Mutation steps on a minibinder against a Bacillus DUF3168 domain-containing protein

Starting design: MIEIYNEKDARKFFKDYVEVKLTGWLGKAKLKGIDYYYQDFTAKDKNGKTVKARVYLPISEFSQ

Target, the DUF3168 protein: MRDLHKEIKQALENNQELVQLLGGKRIGRLFFDGDKKSPYITFSEVNNQDGDFVDDEVYTSVLLYQIDIWSKKPIAMQCKKEVDKVMKSLGFTRFSTADLYEPDTGIHHYGMRYRTKIRLYEGE

In silico complex, binder last:
């Protein structure tokens, strides 16, 4: 099974502008293991069960990832731009977003979903 | 559906699975007077069997 977990994490952590905005390499897959009072990013592979994407070739796979930016600071749009640069450089296209402001905590949450196709090795 | 009430337990639970995928956007719930965010996942084991899990994150973790 091919995934891009390591590639995505490394590419996000290597974007110096993003790391400065977050105040460190504050990026985790599924969860971030650190305090949540400063900005951070999580990324997760997304289940494509809703039928919006169809693999039309037997030897290719569609990979979907969601990138979530969590911040009380008004830097989420700057982080969004840098995340777009990273994901585009890895061959992803953004196809969905959801923004949520939580008044009880003051958290701004920007969720972005990206997709790409990868070729599966066949016979080797 | 398996319900998990903190990140530490979620990490332990997911260690035994080869695929963990998010299935929805962030949600909110109140359980016994405590406010939570939650996220829903599917997890596939090495035998191809899947389970659904909801991970609750206490909103107090995000307070200053």
């Amino acid at each position: 099974m091919r995934d891009l977990h390591k590639e995505i994490k490394q590419a996000l952590e290597n974007n110096q502008e993003l790391v400065q905005l977050l105040g460190g390499k504050r990026i985790g897959r599924l969860f971030f293991d650190g305090d949540k009072k400063s900005p951070y990013i999580t990324f997760s592979e997304v289940n494509n069960q809703d039928g919006d994407f169809v693999d039309d070739e037997v030897y290719t796979s569609v990979l979907l990832y969601q990138i979530d930016i969590w911040s009380k600071k008004p830097i989420a749009m700057q982080c969004k731009k840098e995340v777009d640069k990273v994901m585009k450089s890895l061959g992803f296209t953004r196809f969905s977003t959801a923004d949520l402001y939580e008044p009880d905590t003051g958290i701004h949450h920007y969720g972005m979903r990206y997709r790409t196709k990868i070729r599966l090795y066949e016979g080797e | 559906m398996i319900e998990i009430y903190n990140e530490k337990d979620a990490r332990k639970f997911f260690k035994d699975y080869v695929e963990v995928k998010l299935t929805g956007w962030l949600g909110k719930a109140k359980l016994k007077g405590i406010d939570y965010y939650y996220q829903d996942f599917t997890a596939k084991d090495k035998n191809g069997k899947t389970v659904k899990a909801r991970v609750y994150l206490p909103i107090s973790e995000f307070s200053q």

The 64-residue starting binder sat with its first helix against the target's F31 loop. Its second strand paired with the target's backbone at E45 and N47, and its loop residues W25, L26 and F62 lay on the target's sheet. Structures and outcomes alike came from prediction, and no affinity was measured.

1. The first step changed A to W at position 10 and K to Q at position 21. A10 had touched target F31, while K21 had lain along target E45, V46 and N47, forming a salt bridge with E45. The binder bearing both mutations was predicted to underperform the running best, then the starting design. No reliable pose emerged. Tryptophan may have crowded F31, but neither mutation was tested alone.

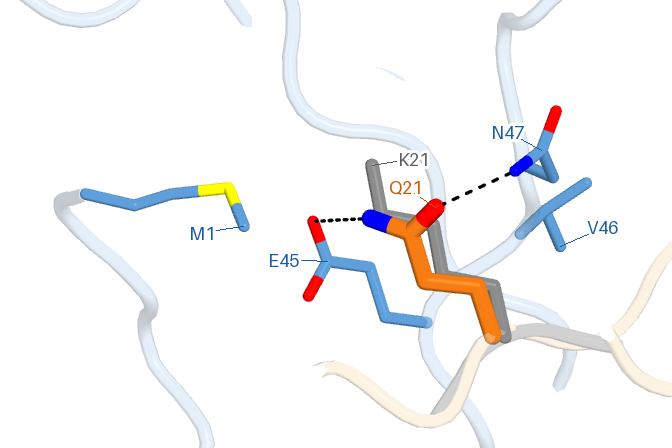
K to Q at position 21 near target E45, V46 and N47, with the old side chain gray, the new one orange and target residues blue. Dashes in these pictures mark polar contacts in a single prediction; some don't hold up in repeat predictions, and the text doesn't count them.

2. V55, a binder strand residue touching target F31, became T. With this mutation introduced, predicted affinity fell. T55 made no stable target contact, binder F41 left F31, and binder T42 lost its hydrogen bond to target N47. The small polar side chain probably covered the ring poorly.

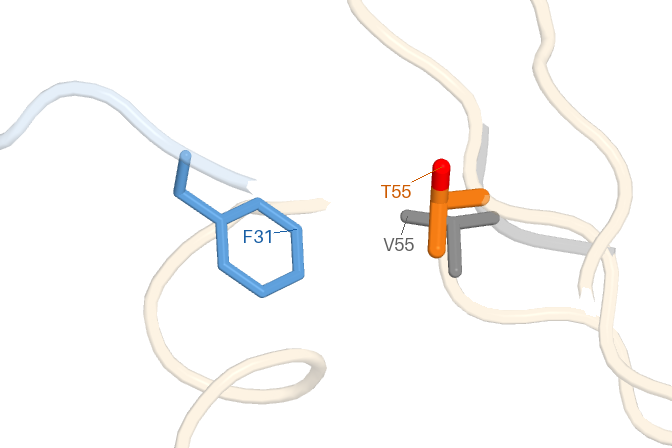
V to T at position 55, with target F31.

3. Assessed K to Y at position 21, replacing the partner of target E45; the binder was predicted to perform like the running best. Y21 still lay along target E45, V46 and N47, although the salt bridge and the T42 hydrogen bond were gone. The positive charge appeared dispensable.

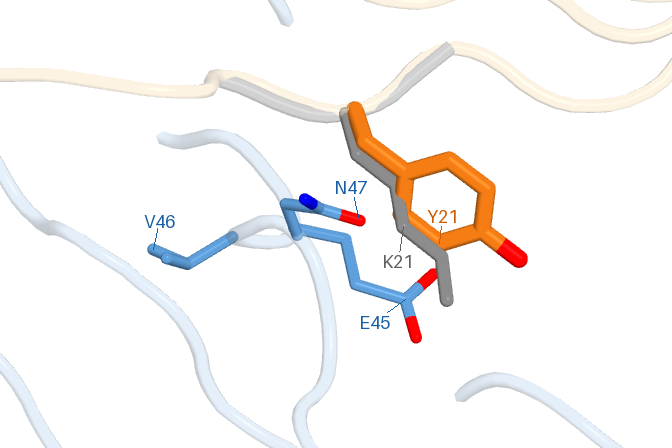
K to Y at position 21, with target E45, V46 and N47.

4. E to K at position 61 replaced a loop residue salt-bridged to target K36. The predicted effect on binding was neutral. K61 only grazed K36, suggesting that the original pair contributed little, as is common for ion pairs exposed to water.

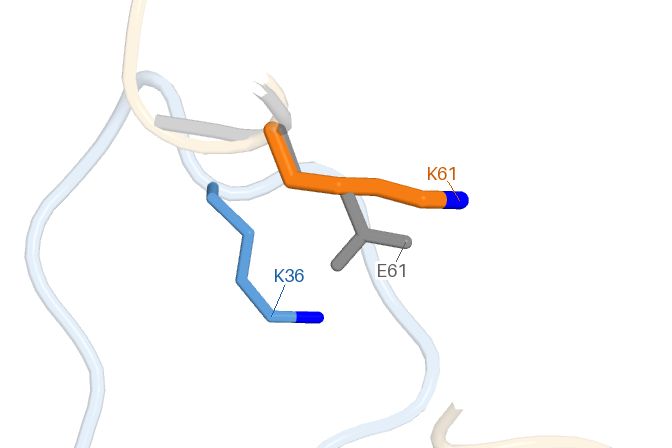
E to K at position 61, with target K36.

5. V20 had rested on target L30. The binder bearing V to E at position 20 was predicted to match the running best. E20 kept that contact and added a salt bridge to target R29, whose benefit may have been offset by the cost of taking a charge partly out of water.

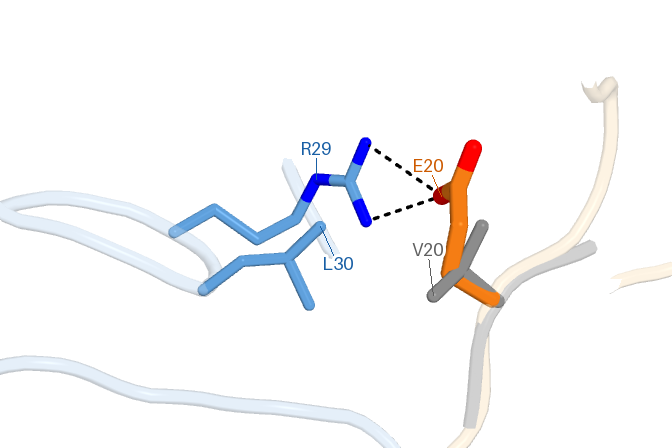
V to E at position 20, with target R29 and L30.

6. This step changed W to I at position 25 and S to E at position 63. W25 had covered target Q66, T97, A98, G111 and R113, while S63 had brushed target K72. With both introduced, predicted affinity held steady. I25 scarcely reached R113, but the binder's G24 backbone now hydrogen-bonded to it, and E63 met target T105. These gains may have compensated for the missing ring.

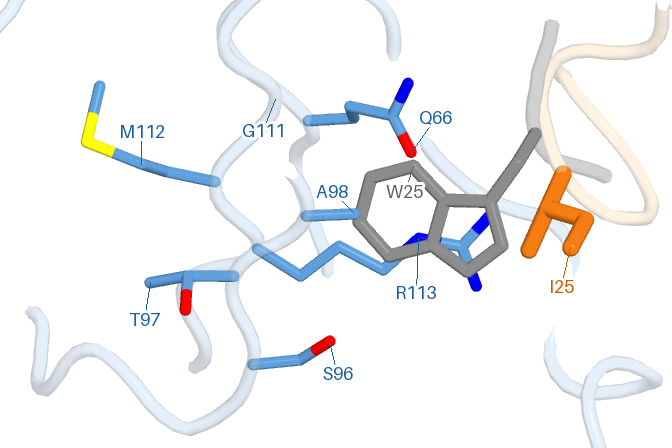
W to I at position 25, with target Q66, T97, A98, G111 and R113.

7. Assessed K to H at position 21, again replacing the lysine paired with target E45; the model placed the binder level with the running best. H21 hydrogen-bonded to E45 and kept the packing along that strand, while binder T23 and T42 lost touch with target N47. As with tyrosine, packing seemed sufficient here.

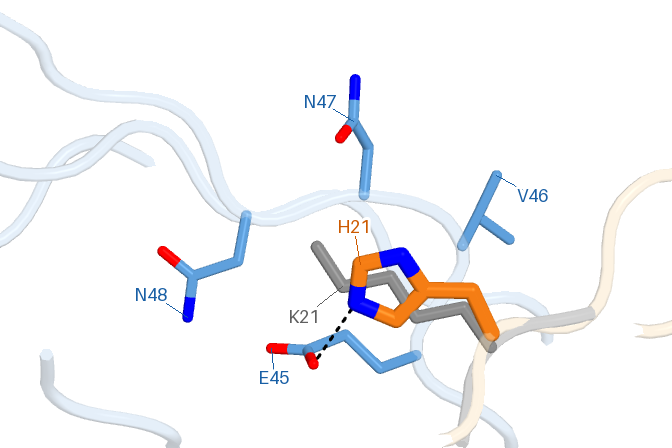
K to H at position 21, with target E45, V46 and N47.

8. K to E at position 21 came with W to F at position 25, altering the partner of target E45 and the ring spanning target Q66 to R113. The predicted effect on binding was strongly negative, and no dependable pose was found. Repulsion between E21 and E45 was a plausible cause, but could not be separated from the smaller ring.

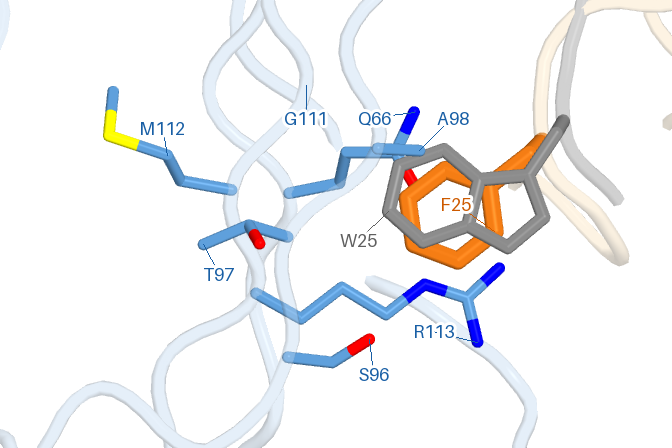
W to F at position 25, with target Q66, T97, A98, G111 and R113.

9. T42 had hydrogen-bonded to target N47. The binder bearing T to Q at position 42 was expected to perform like the running best. The longer side chain bonded to target Q49 instead, apparently an even exchange.

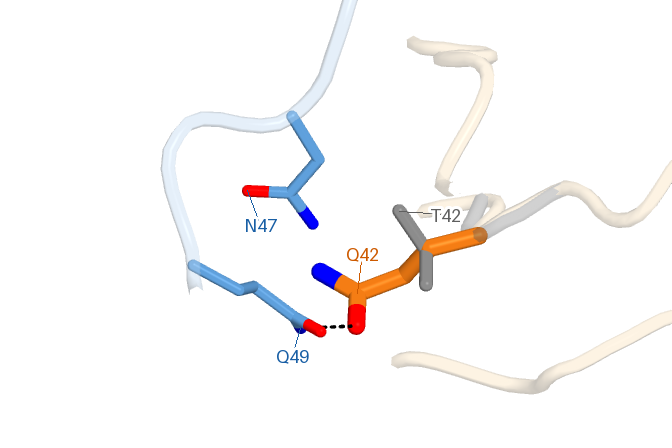
T to Q at position 42, with target N47 and Q49.

10. This step changed R to M at position 11, which touched target F31, and I to K at position 59, which touched target T105. With both introduced, predicted affinity rose, and this design became the running best. M11 contacted F31 and target D33, while K59 kept T105 and formed a salt bridge with target E102. Methionine suits an aromatic neighbor and lysine an acidic patch, so either or both could have helped.

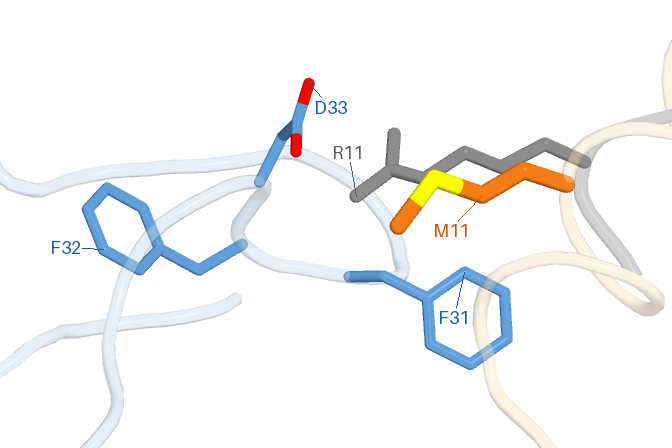
R to M at position 11, with target F31, F32 and D33.

11. Assessed Y to I at position 37, where the ring had lain on target E102 and hydrogen-bonded to target T105; the binder was predicted to underperform the running best. I37 lost both contacts and touched target W70 instead, and binder D35 sat near the like-charged target D104. A short branched side chain probably could not replace the flat ring.

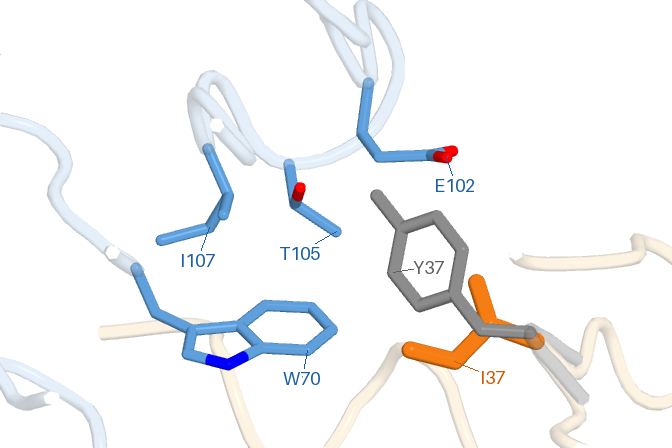
Y to I at position 37, with target W70, E102, T105 and I107.

12. Q to F at position 64 replaced the binder's terminal residue, which had touched target K37. The modelled effect on binding was neutral. F64 lay against target K36, K37 and K72, but contacts between a chain end and flexible lysines may have been too loose to matter.

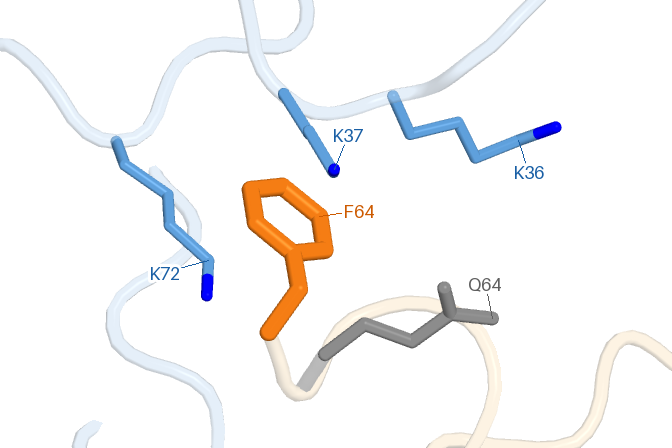
Q to F at position 64, with target K36, K37 and K72.

13. V55 still touched target F31. The binder bearing V to H at position 55 was predicted to perform like the running best. H55 kept that contact, unlike threonine, suggesting that reaching F31 mattered more than being nonpolar. Binder F14 gained target L30 and E61 paired with target K36, but F41 left F31, and L22 and T42 lost hydrogen bonds to target N47.

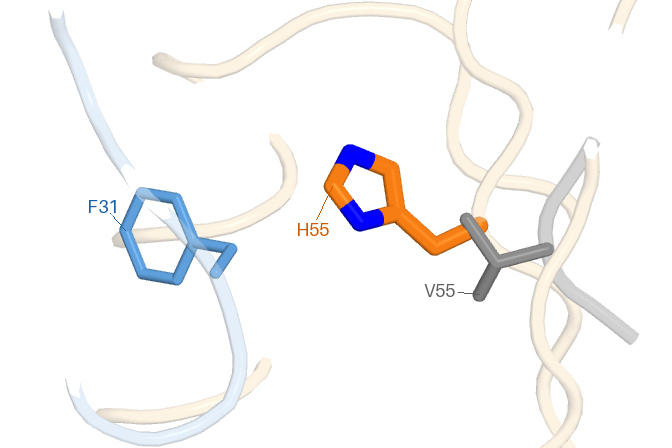
V to H at position 55, with target F31.

14. T to V at position 42 removed the hydroxyl that had bonded to target N47. With it introduced, computed affinity rose, and the mutation was carried forward. V42 rested against N47, and the G24 backbone gained a hydrogen bond to target R113. Valine favors strands and may have steadied this region better than either polar residue had.

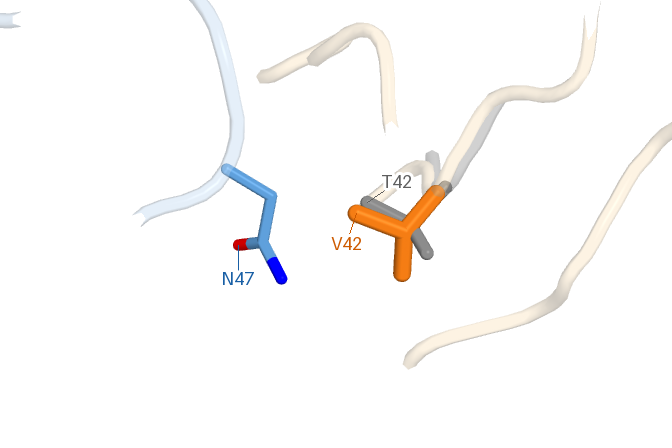
T to V at position 42, with target N47.

15. Y37 had contacted target W70, E102 and T105, and V42 target N47. Assessed Y to N at position 37 with V to G at position 42; the binder was predicted to fall far below the running best. N37 made only a hydrogen bond to E102, G42 had no lasting contact, and W25 left target S96. Both mutations removed packing and put poor strand formers in one strand, so either might have been responsible.

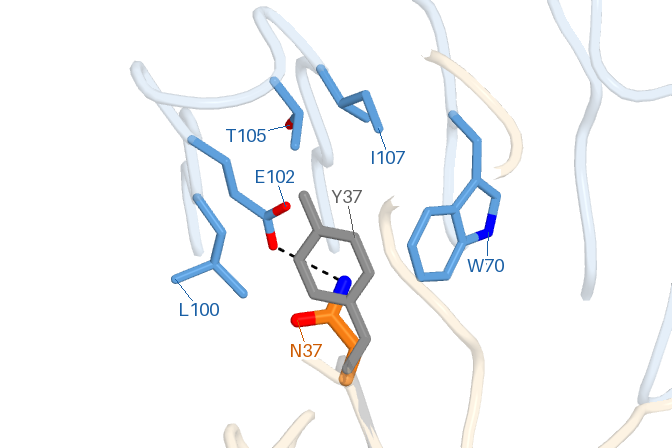
Y to N at position 37, with target W70, E102, T105 and I107.

16. M to Y at position 11 replaced a helix residue resting on target F31. The predicted effect on binding was neutral, although Y11 hardly met F31. Close contact from this position seemed optional.

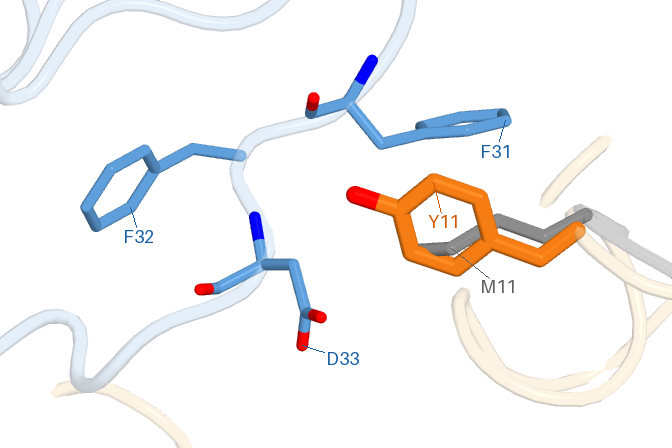
M to Y at position 11, with target F31, F32 and D33.

17. Y37 lay on target W70 and E102, with its hydroxyl bonded to target T105. The binder bearing Y to F at position 37 was predicted to outperform the running best, and replaced it. F37 packed against target E102 and I107, and M11 again reached target D33. Together with the isoleucine and asparagine steps, this suggested that the ring was useful and the hydroxyl unnecessary.

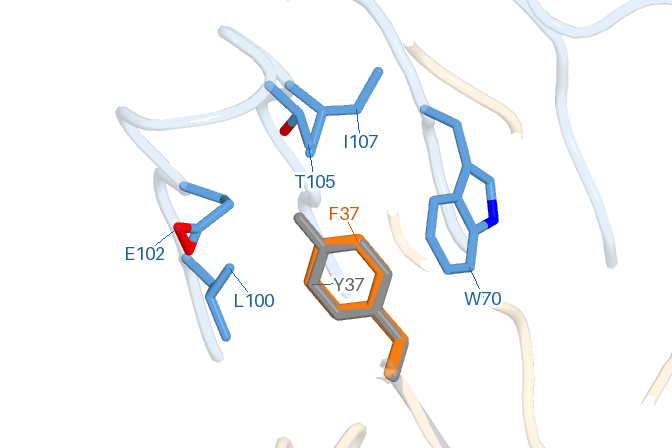
Y to F at position 37, with target W70, E102, T105 and I107.

18. F to L at position 14 replaced a helix residue contacting target F31. With it introduced, predicted affinity fell. L14 still touched F31, but M11 lost target D33, and binder L57 lost target K36 and W70. The larger ring probably helped seat the binder's helix and sheet on the target.

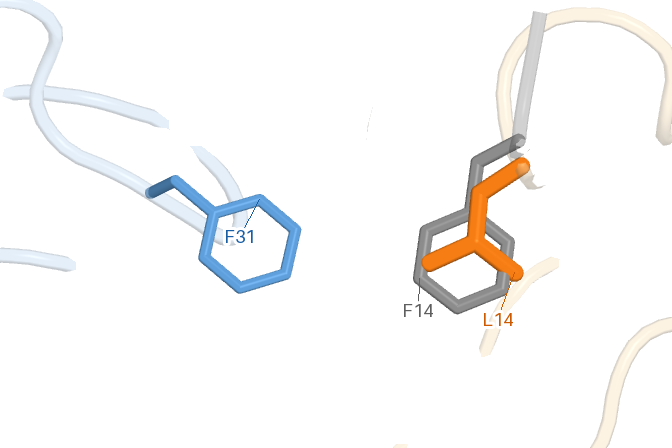
F to L at position 14, with target F31.

19. Assessed A to V at position 43, a strand site with no persistent target contact; the binder was predicted to perform like the running best. V43 made none either. F14 gained target L30, while M11, F41 and L57 lost target D33, L30 and K36 respectively, with no evident net consequence.

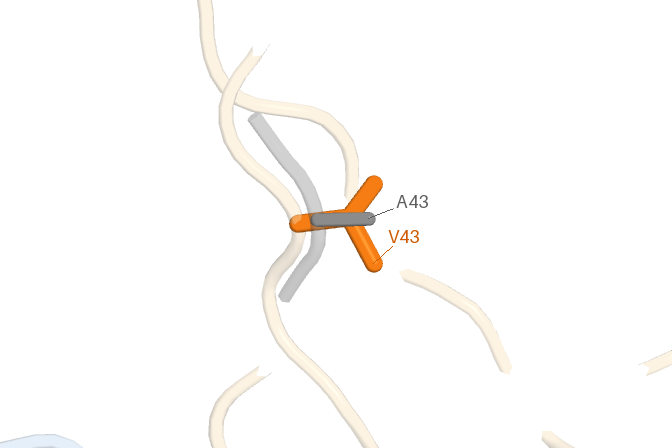
A to V at position 43, with no target residue near enough to be drawn.

The best design came from step 17 and carried M11, F37, V42 and K59. It was predicted to bind far better than the start, with a confidently modelled interface.

Final design: MIEIYNEKDAMKFFKDYVEVKLTGWLGKAKLKGIDYFYQDFVAKDKNGKTVKARVYLPKSEFSQ

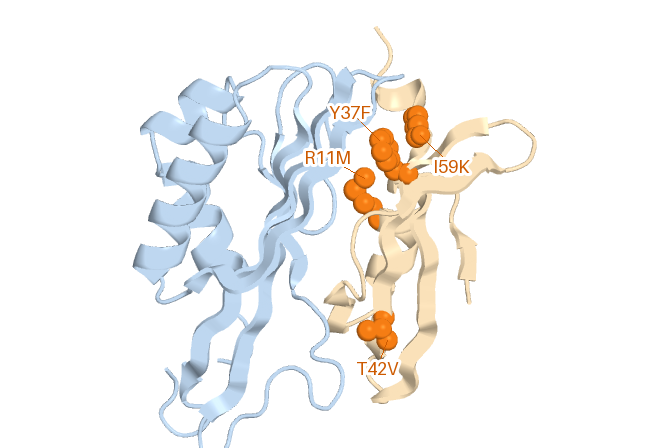
The final complex, with the target pale blue, the binder pale orange and the side chains that differ from the start as orange spheres.

The predictions favored enclosing target F31 with binder A10, M11, F14, F41 and V55, particularly an aromatic ring at 14 and a side chain at 55 that reaches F31. Near target E102 and I107 they favored phenylalanine at 37, and beside target N47, valine at 42. Lysine at 59 complemented E102, although it was only introduced together with M11.

Binder L22 paired with the target's strand, and L26, L57 and F62 surrounded target W70, but none was varied. W25 covered a broad patch, yet its replacement by isoleucine was tolerated alongside E63. Position 21 accepted lysine, tyrosine or histidine.

The predictions argued against threonine at 55, leucine at 14 and isoleucine at 37. They also disfavored the pairs W10 with Q21, E21 with F25, and N37 with G42, the last two strongly. An added salt bridge at 20 or extra packing at 64 brought no predicted gain.